User: The target is a TlpA family protein disulfide reductase from Betaproteobacteria, possibly just one domain, and the binder is a nanobody.

Target: MAARAVALMVVALLWMPARAHAVAPGDLAPTFALPALDGGTVSLEAERGQVVWLDFWASWCAPCRQSFPWMAELQRRHGARGLRVLAVNVDVRSADARRFVARDPPPFAIALDPSGDLARRYAIRAMPTSVLIDPQGRVLAVHNGFRTTDTADLERRIERALDAAAGVADGATRR

Starting nanobody: DVQLQASGGGSVQAGGSLRLSCVASQNVSRFTTVGWYRQVPGSQRERVALIFLEIIDYAGSVEGRFTISRDNAKNSIYLQMNNLKPEDSAVYYCRAYRRSEYWGQGTQVTVSS

Where is the site?

Model: It spans target loop residues W60, V90, V92, R93, P114 to G116 and I124 to M127, plus helical D117, A119 and R120. Numbering is sequential along each chain, nanobody included. All structures and outcomes here are computed, not measured.

User: What happens to binding in the T33->D, R99->G mutant?

Model: It likely drops sharply. In the starting design, our incumbent, CDR1's T33 rests against target V92, and CDR3's R99 forms a salt bridge with target D117. The mutant has no reliable pose, perhaps because it puts charge beside a hydrophobic residue and removes that bridge.

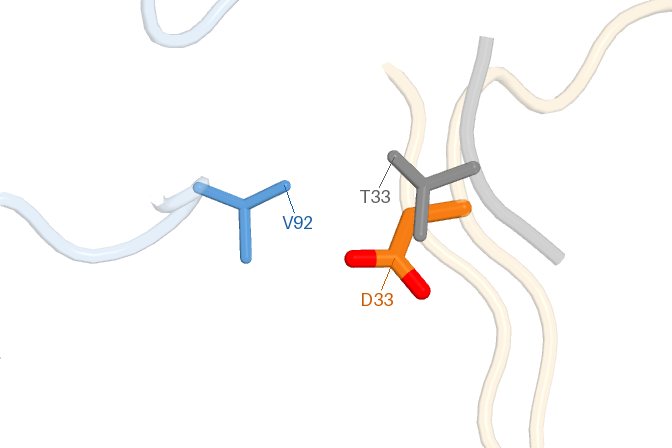
T33->D beside V92, with the old side chain gray, the new one orange and target residues blue. Dashes in these pictures mark polar contacts in a single prediction; a bond that most other predictions lack is treated as absent in the text.

User: Would S29->L with L53->K strengthen binding?

Model: No, it is predicted to weaken greatly. CDR1's S29 only grazes target R120, while CDR2's L53 packs against A119 and R120. No clear pose emerges; lysine might be repelled by that arginine.

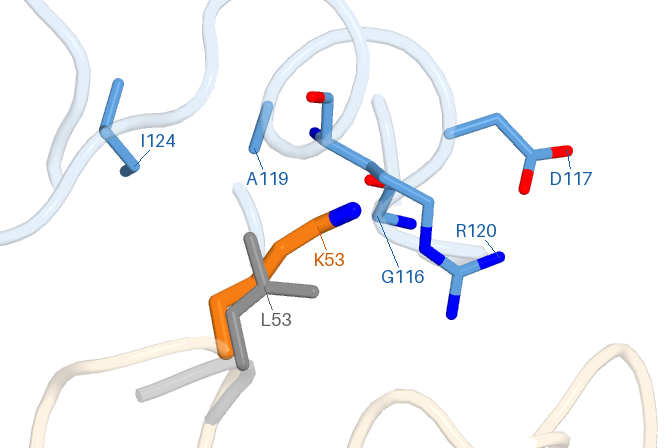
L53->K, overlaid on the earlier pose, near target D117, A119 and R120.

User: Would you keep T32->I with E101->D?

Model: Drop it; predicted binding suffers badly. CDR1's T32 lies against target S115 and G116 and hydrogen-bonds to the S115 backbone, which an isoleucine side chain cannot do. CDR3's E101 has no stable contact here. The mutant's placement is uncertain.

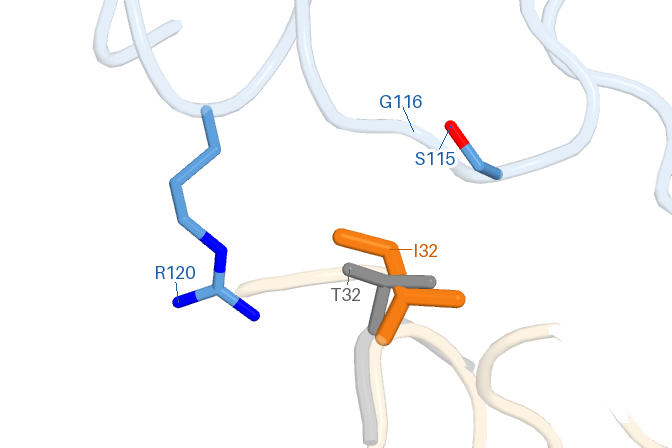
T32->I near target S115, G116 and R120.

User: What do T32->D and L53->P do?

Model: Binding likely falls steeply, with no dependable pose. Aspartate brings negative charge near target D117, while proline gives up leucine's reach toward A119 and R120 and constrains CDR2. Either could be responsible.

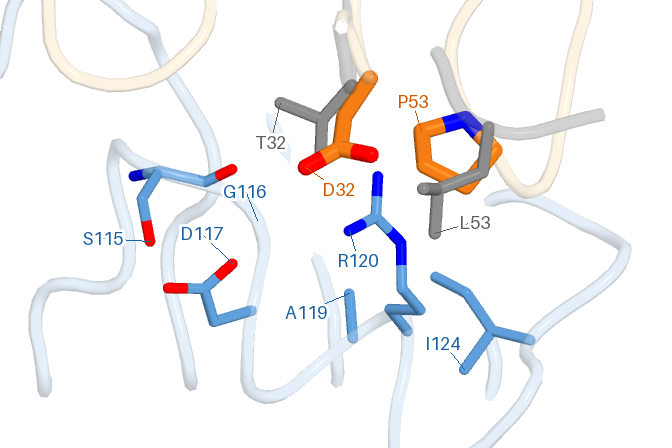
T32->D and L53->P, overlaid on the earlier pose, near target S115, D117, A119 and R120.

User: Would D57->Q plus R99->W bind more tightly?

Model: No, modelled binding is far weaker. CDR2's D57 sits against target W60, and tryptophan cannot reproduce R99's salt bridge to D117. With no trustworthy pose, the new contacts are unknown.

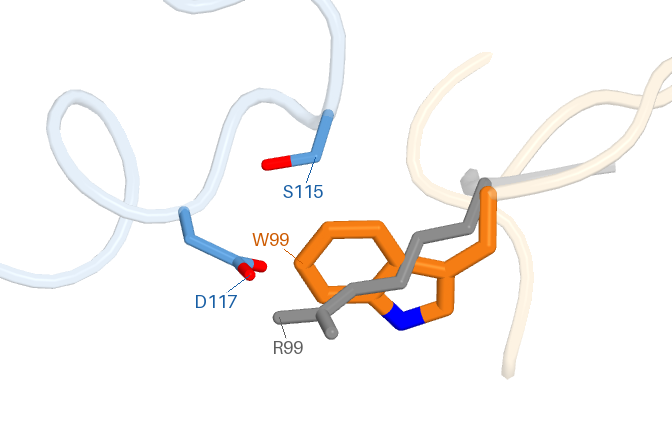
R99->W near target S115 and D117.

User: Keep or drop D57->Y with E101->Y?

Model: Drop it; the predicted loss is large, and the pose is unresolved. Two binder acids become bulky aromatics. Tyrosine at 57 might crowd target W60, but the contacts don't settle the cause.

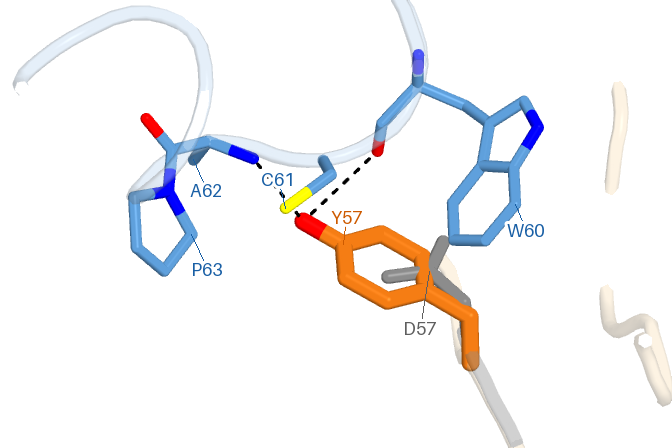
D57->Y near target W60, A62 and P63.

User: How does the F52->I, Y97->R mutant fare?

Model: Binding likely plunges, with no convincing pose. CDR2's F52 nestles among target W60, V90, G116, A119 and M127, a largely nonpolar patch that isoleucine may fill poorly. CDR3 also loses the Y97 ring that leans on V92.

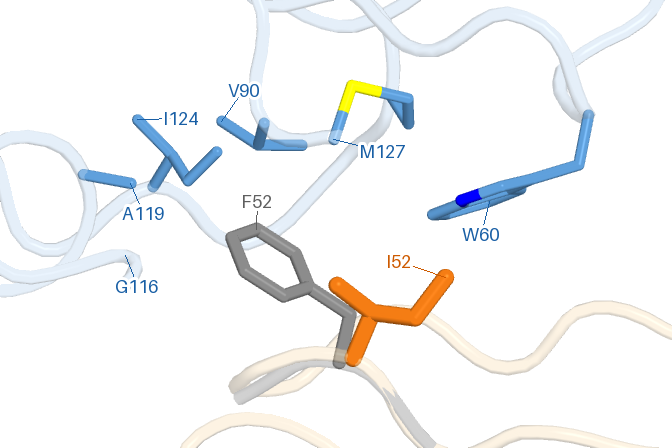
F52->I, overlaid on the earlier pose, among target W60, V90, A119 and M127.

User: Would F52->W with I55->V improve binding?

Model: No, it is expected to weaken severely. CDR2's I55 covers target I124 through M127. Valine shortens that reach, and tryptophan may be too large for F52's space, though no firm pose confirms either.

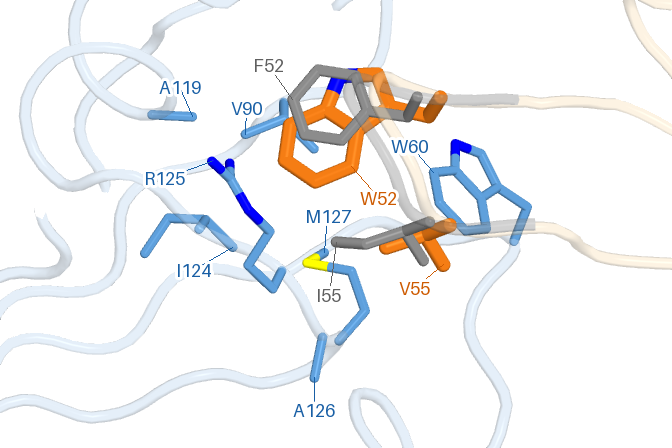
F52->W and I55->V near target W60, V90 and I124 to M127.

User: Is R30->P with L50->I worth keeping?

Model: No; predicted binding suffers heavily, and the pose is in doubt. CDR1's R30 merely brushes target R120, while CDR2's L50 touches W60. Proline could distort its loop, or isoleucine's different branching could spoil the fit.

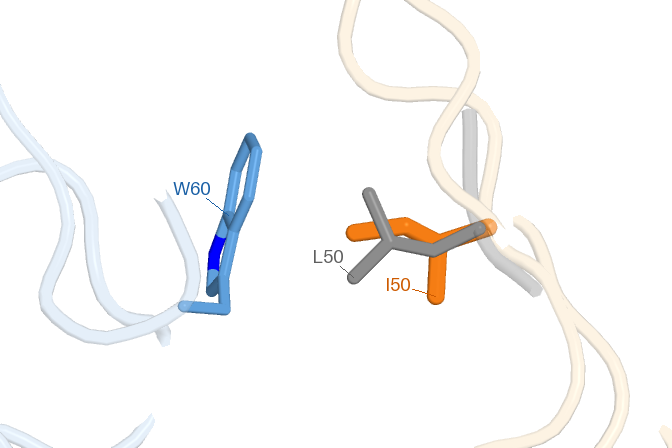
L50->I beside target W60.

User: What happens with F52->I and E101->W?

Model: Binding likely drops sharply, without a reliable pose. Since E101 has no lasting contact in the incumbent, suspicion falls on losing the F52 ring beside target W60 and V90, though neither substitution is isolated.

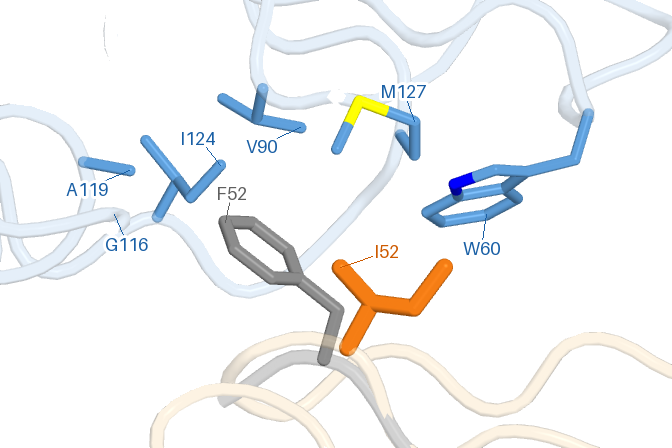
F52->I, overlaid on the earlier pose, among target W60, V90, I124 and M127.

User: Would S29->R plus L53->F make binding stronger?

Model: No, it is predicted to be much weaker, with no clear placement. Arginine adds positive charge near target R120, and phenylalanine may be too bulky where leucine meets A119 and R120.

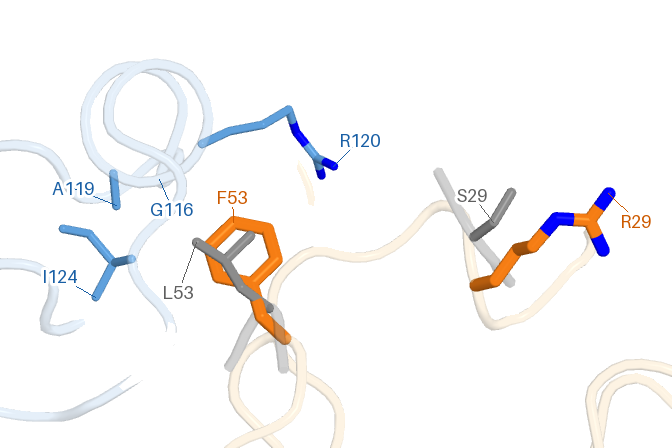
L53->F and S29->R near target A119 and R120.

User: Would you keep R30->K with R95->N?

Model: Keep it; predicted binding improves, making this the incumbent. CDR3's R95 packs against target V92 but sits near the similarly charged R93. Neither N95 nor K30 holds a steady contact, and binder E101 now forms a salt bridge with R93. Relieved repulsion may explain the gain, although the substitutions come together. Meanwhile, binder T32 loses contact with G116, and binder R98 loses both its bridge to D117 and its unfavorable closeness to R120.

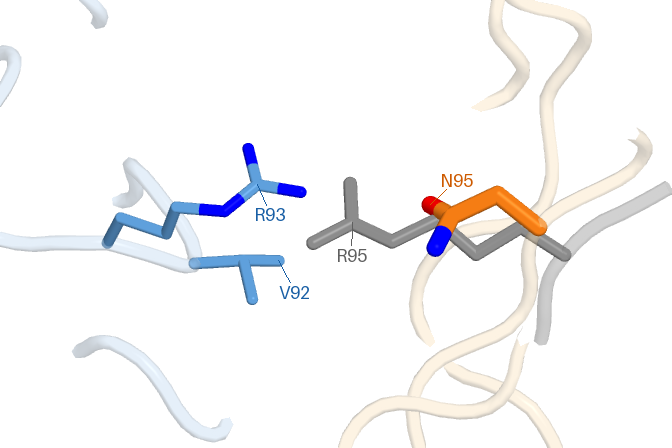
R95->N near target V92 and R93.

User: What do F52->L and E101->D do to that incumbent?

Model: Binding likely falls steeply, and no credible pose remains. Leucine lacks the ring that meets target W60, V90, G116 and A119, while the shorter aspartate may not reach R93.

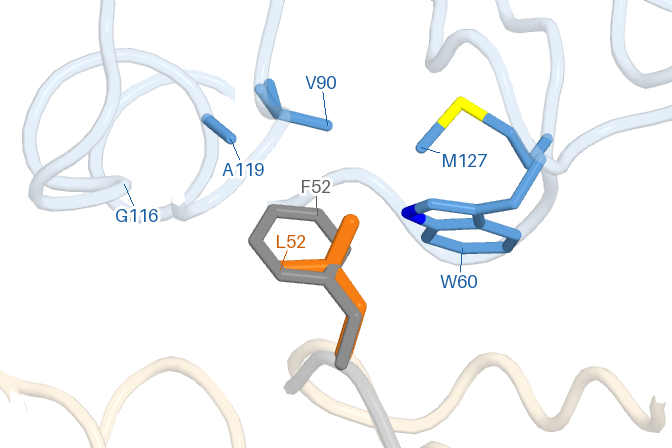
F52->L among target W60, V90, G116, A119 and M127.

User: If the binder carried T32->N and Y97->K, would binding strengthen?

Model: Yes, it is predicted to strengthen greatly, so this becomes the incumbent. N32 retains threonine's hydrogen bond to the target's S115 backbone, packs against G116, and adds hydrogen bonds to D117 and R120. K97 keeps tyrosine's contact with V92 but not P114. Binder R98 and R99 both bridge to D117 again, though R98 is back near R120.

A neutral amide can both donate and accept hydrogen bonds, which may suit this spot better than isoleucine or aspartate. Still, K97 could share the credit.

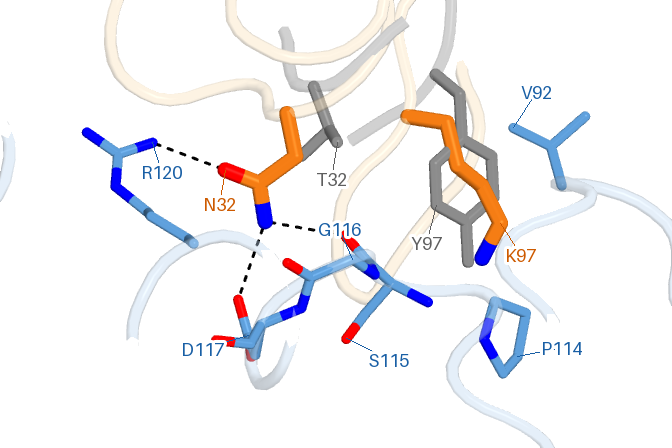
T32->N and Y97->K near target V92, S115, D117 and R120.

User: Keep or drop F52->I with L53->F?

Model: Drop it; modelled binding suffers badly, and the nanobody changes pose. Binder position 52 leaves the W60 patch for target P25 and L140, while 53 leaves A119 and R120 for G26 and R138. This suggests the altered CDR2 no longer fits the original site.

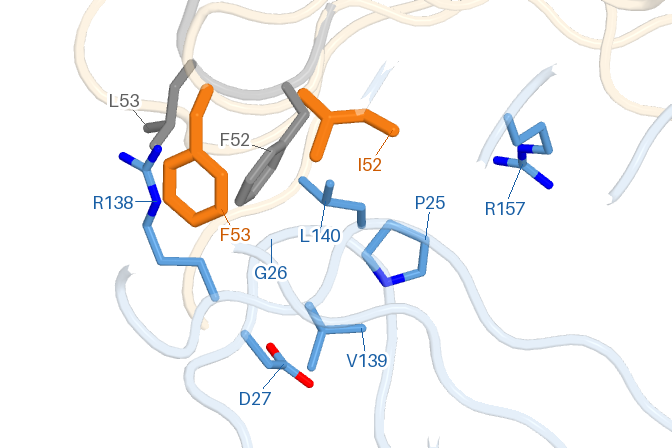
F52->I and L53->F near target P25, G26, R138 and L140, with the old binder overlaid on the new pose.

User: What happens in the I55->Q, R98->H mutant?

Model: Binding likely goes down. Binder I55 contacts target W60 and I124 through M127, whereas polar glutamine retains only M127. H98 touches S115 and D117, trading the D117 salt bridge for a hydrogen bond and avoiding repulsion from R120. That relief apparently fails to offset the losses.

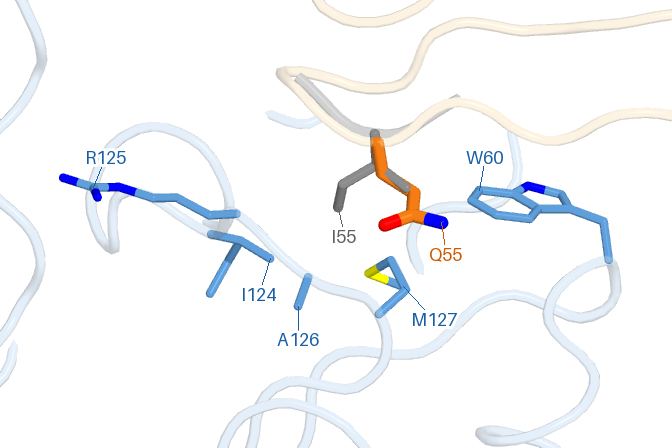
I55->Q near target W60 and I124 to M127.

User: Would L53->N with I55->F bind better?

Model: No, predicted binding is far weaker, with no dependable pose. Asparagine removes leucine's nonpolar surface from target A119 and R120, and phenylalanine may not fit where isoleucine meets W60 and M127.

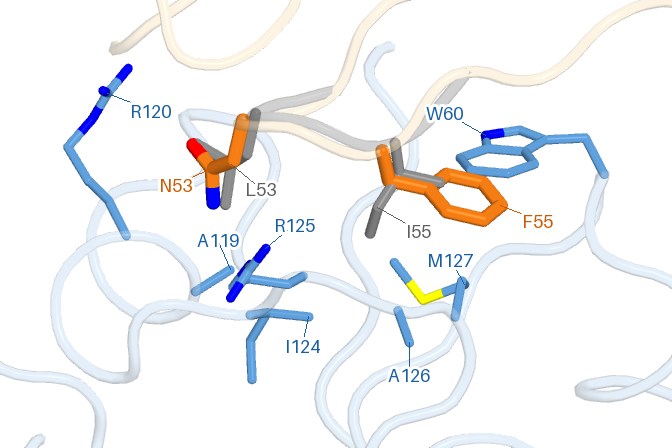
I55->F and L53->N near target W60, A119, R120 and M127.

User: Which design is best overall?

Model: The incumbent carrying R30->K, T32->N, R95->N and Y97->K. Its predicted binding is far better than the start's, and its interface is modelled with confidence.

Final sequence: DVQLQASGGGSVQAGGSLRLSCVASQNVSKFNTVGWYRQVPGSQRERVALIFLEIIDYAGSVEGRFTISRDNAKNSIYLQMNNLKPEDSAVYYCNAKRRSEYWGQGTQVTVSS

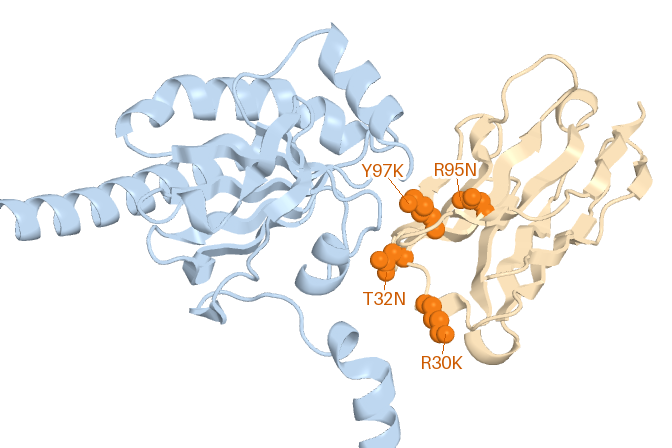
The final complex, with the target pale blue, the binder pale orange and substituted side chains as orange spheres.

User: So what does this target want from a binder?

Model: The predictions favor a closely fitted hydrophobic CDR2: F52 against the target's W60, V90 and M127 patch, L53 against A119 and R120, and I55 along I124 to M127, with L50 and D57 also touching W60.

Around that core, they favor complementary polar groups. Binder N32 hydrogen-bonds to S115, D117 and R120, and binder R98 and R99 pair with D117. Binder E101 and framework Y37 engage R93, with a neutral residue at 95 nearby, while binder T33 and K97 rest on V92.

They argue against resizing the CDR2 hydrophobes or making them polar, removing the arginines that pair with D117, and placing positive charge beside R93. Because every mutant pairs substitutions, these preferences for individual positions remain inferences.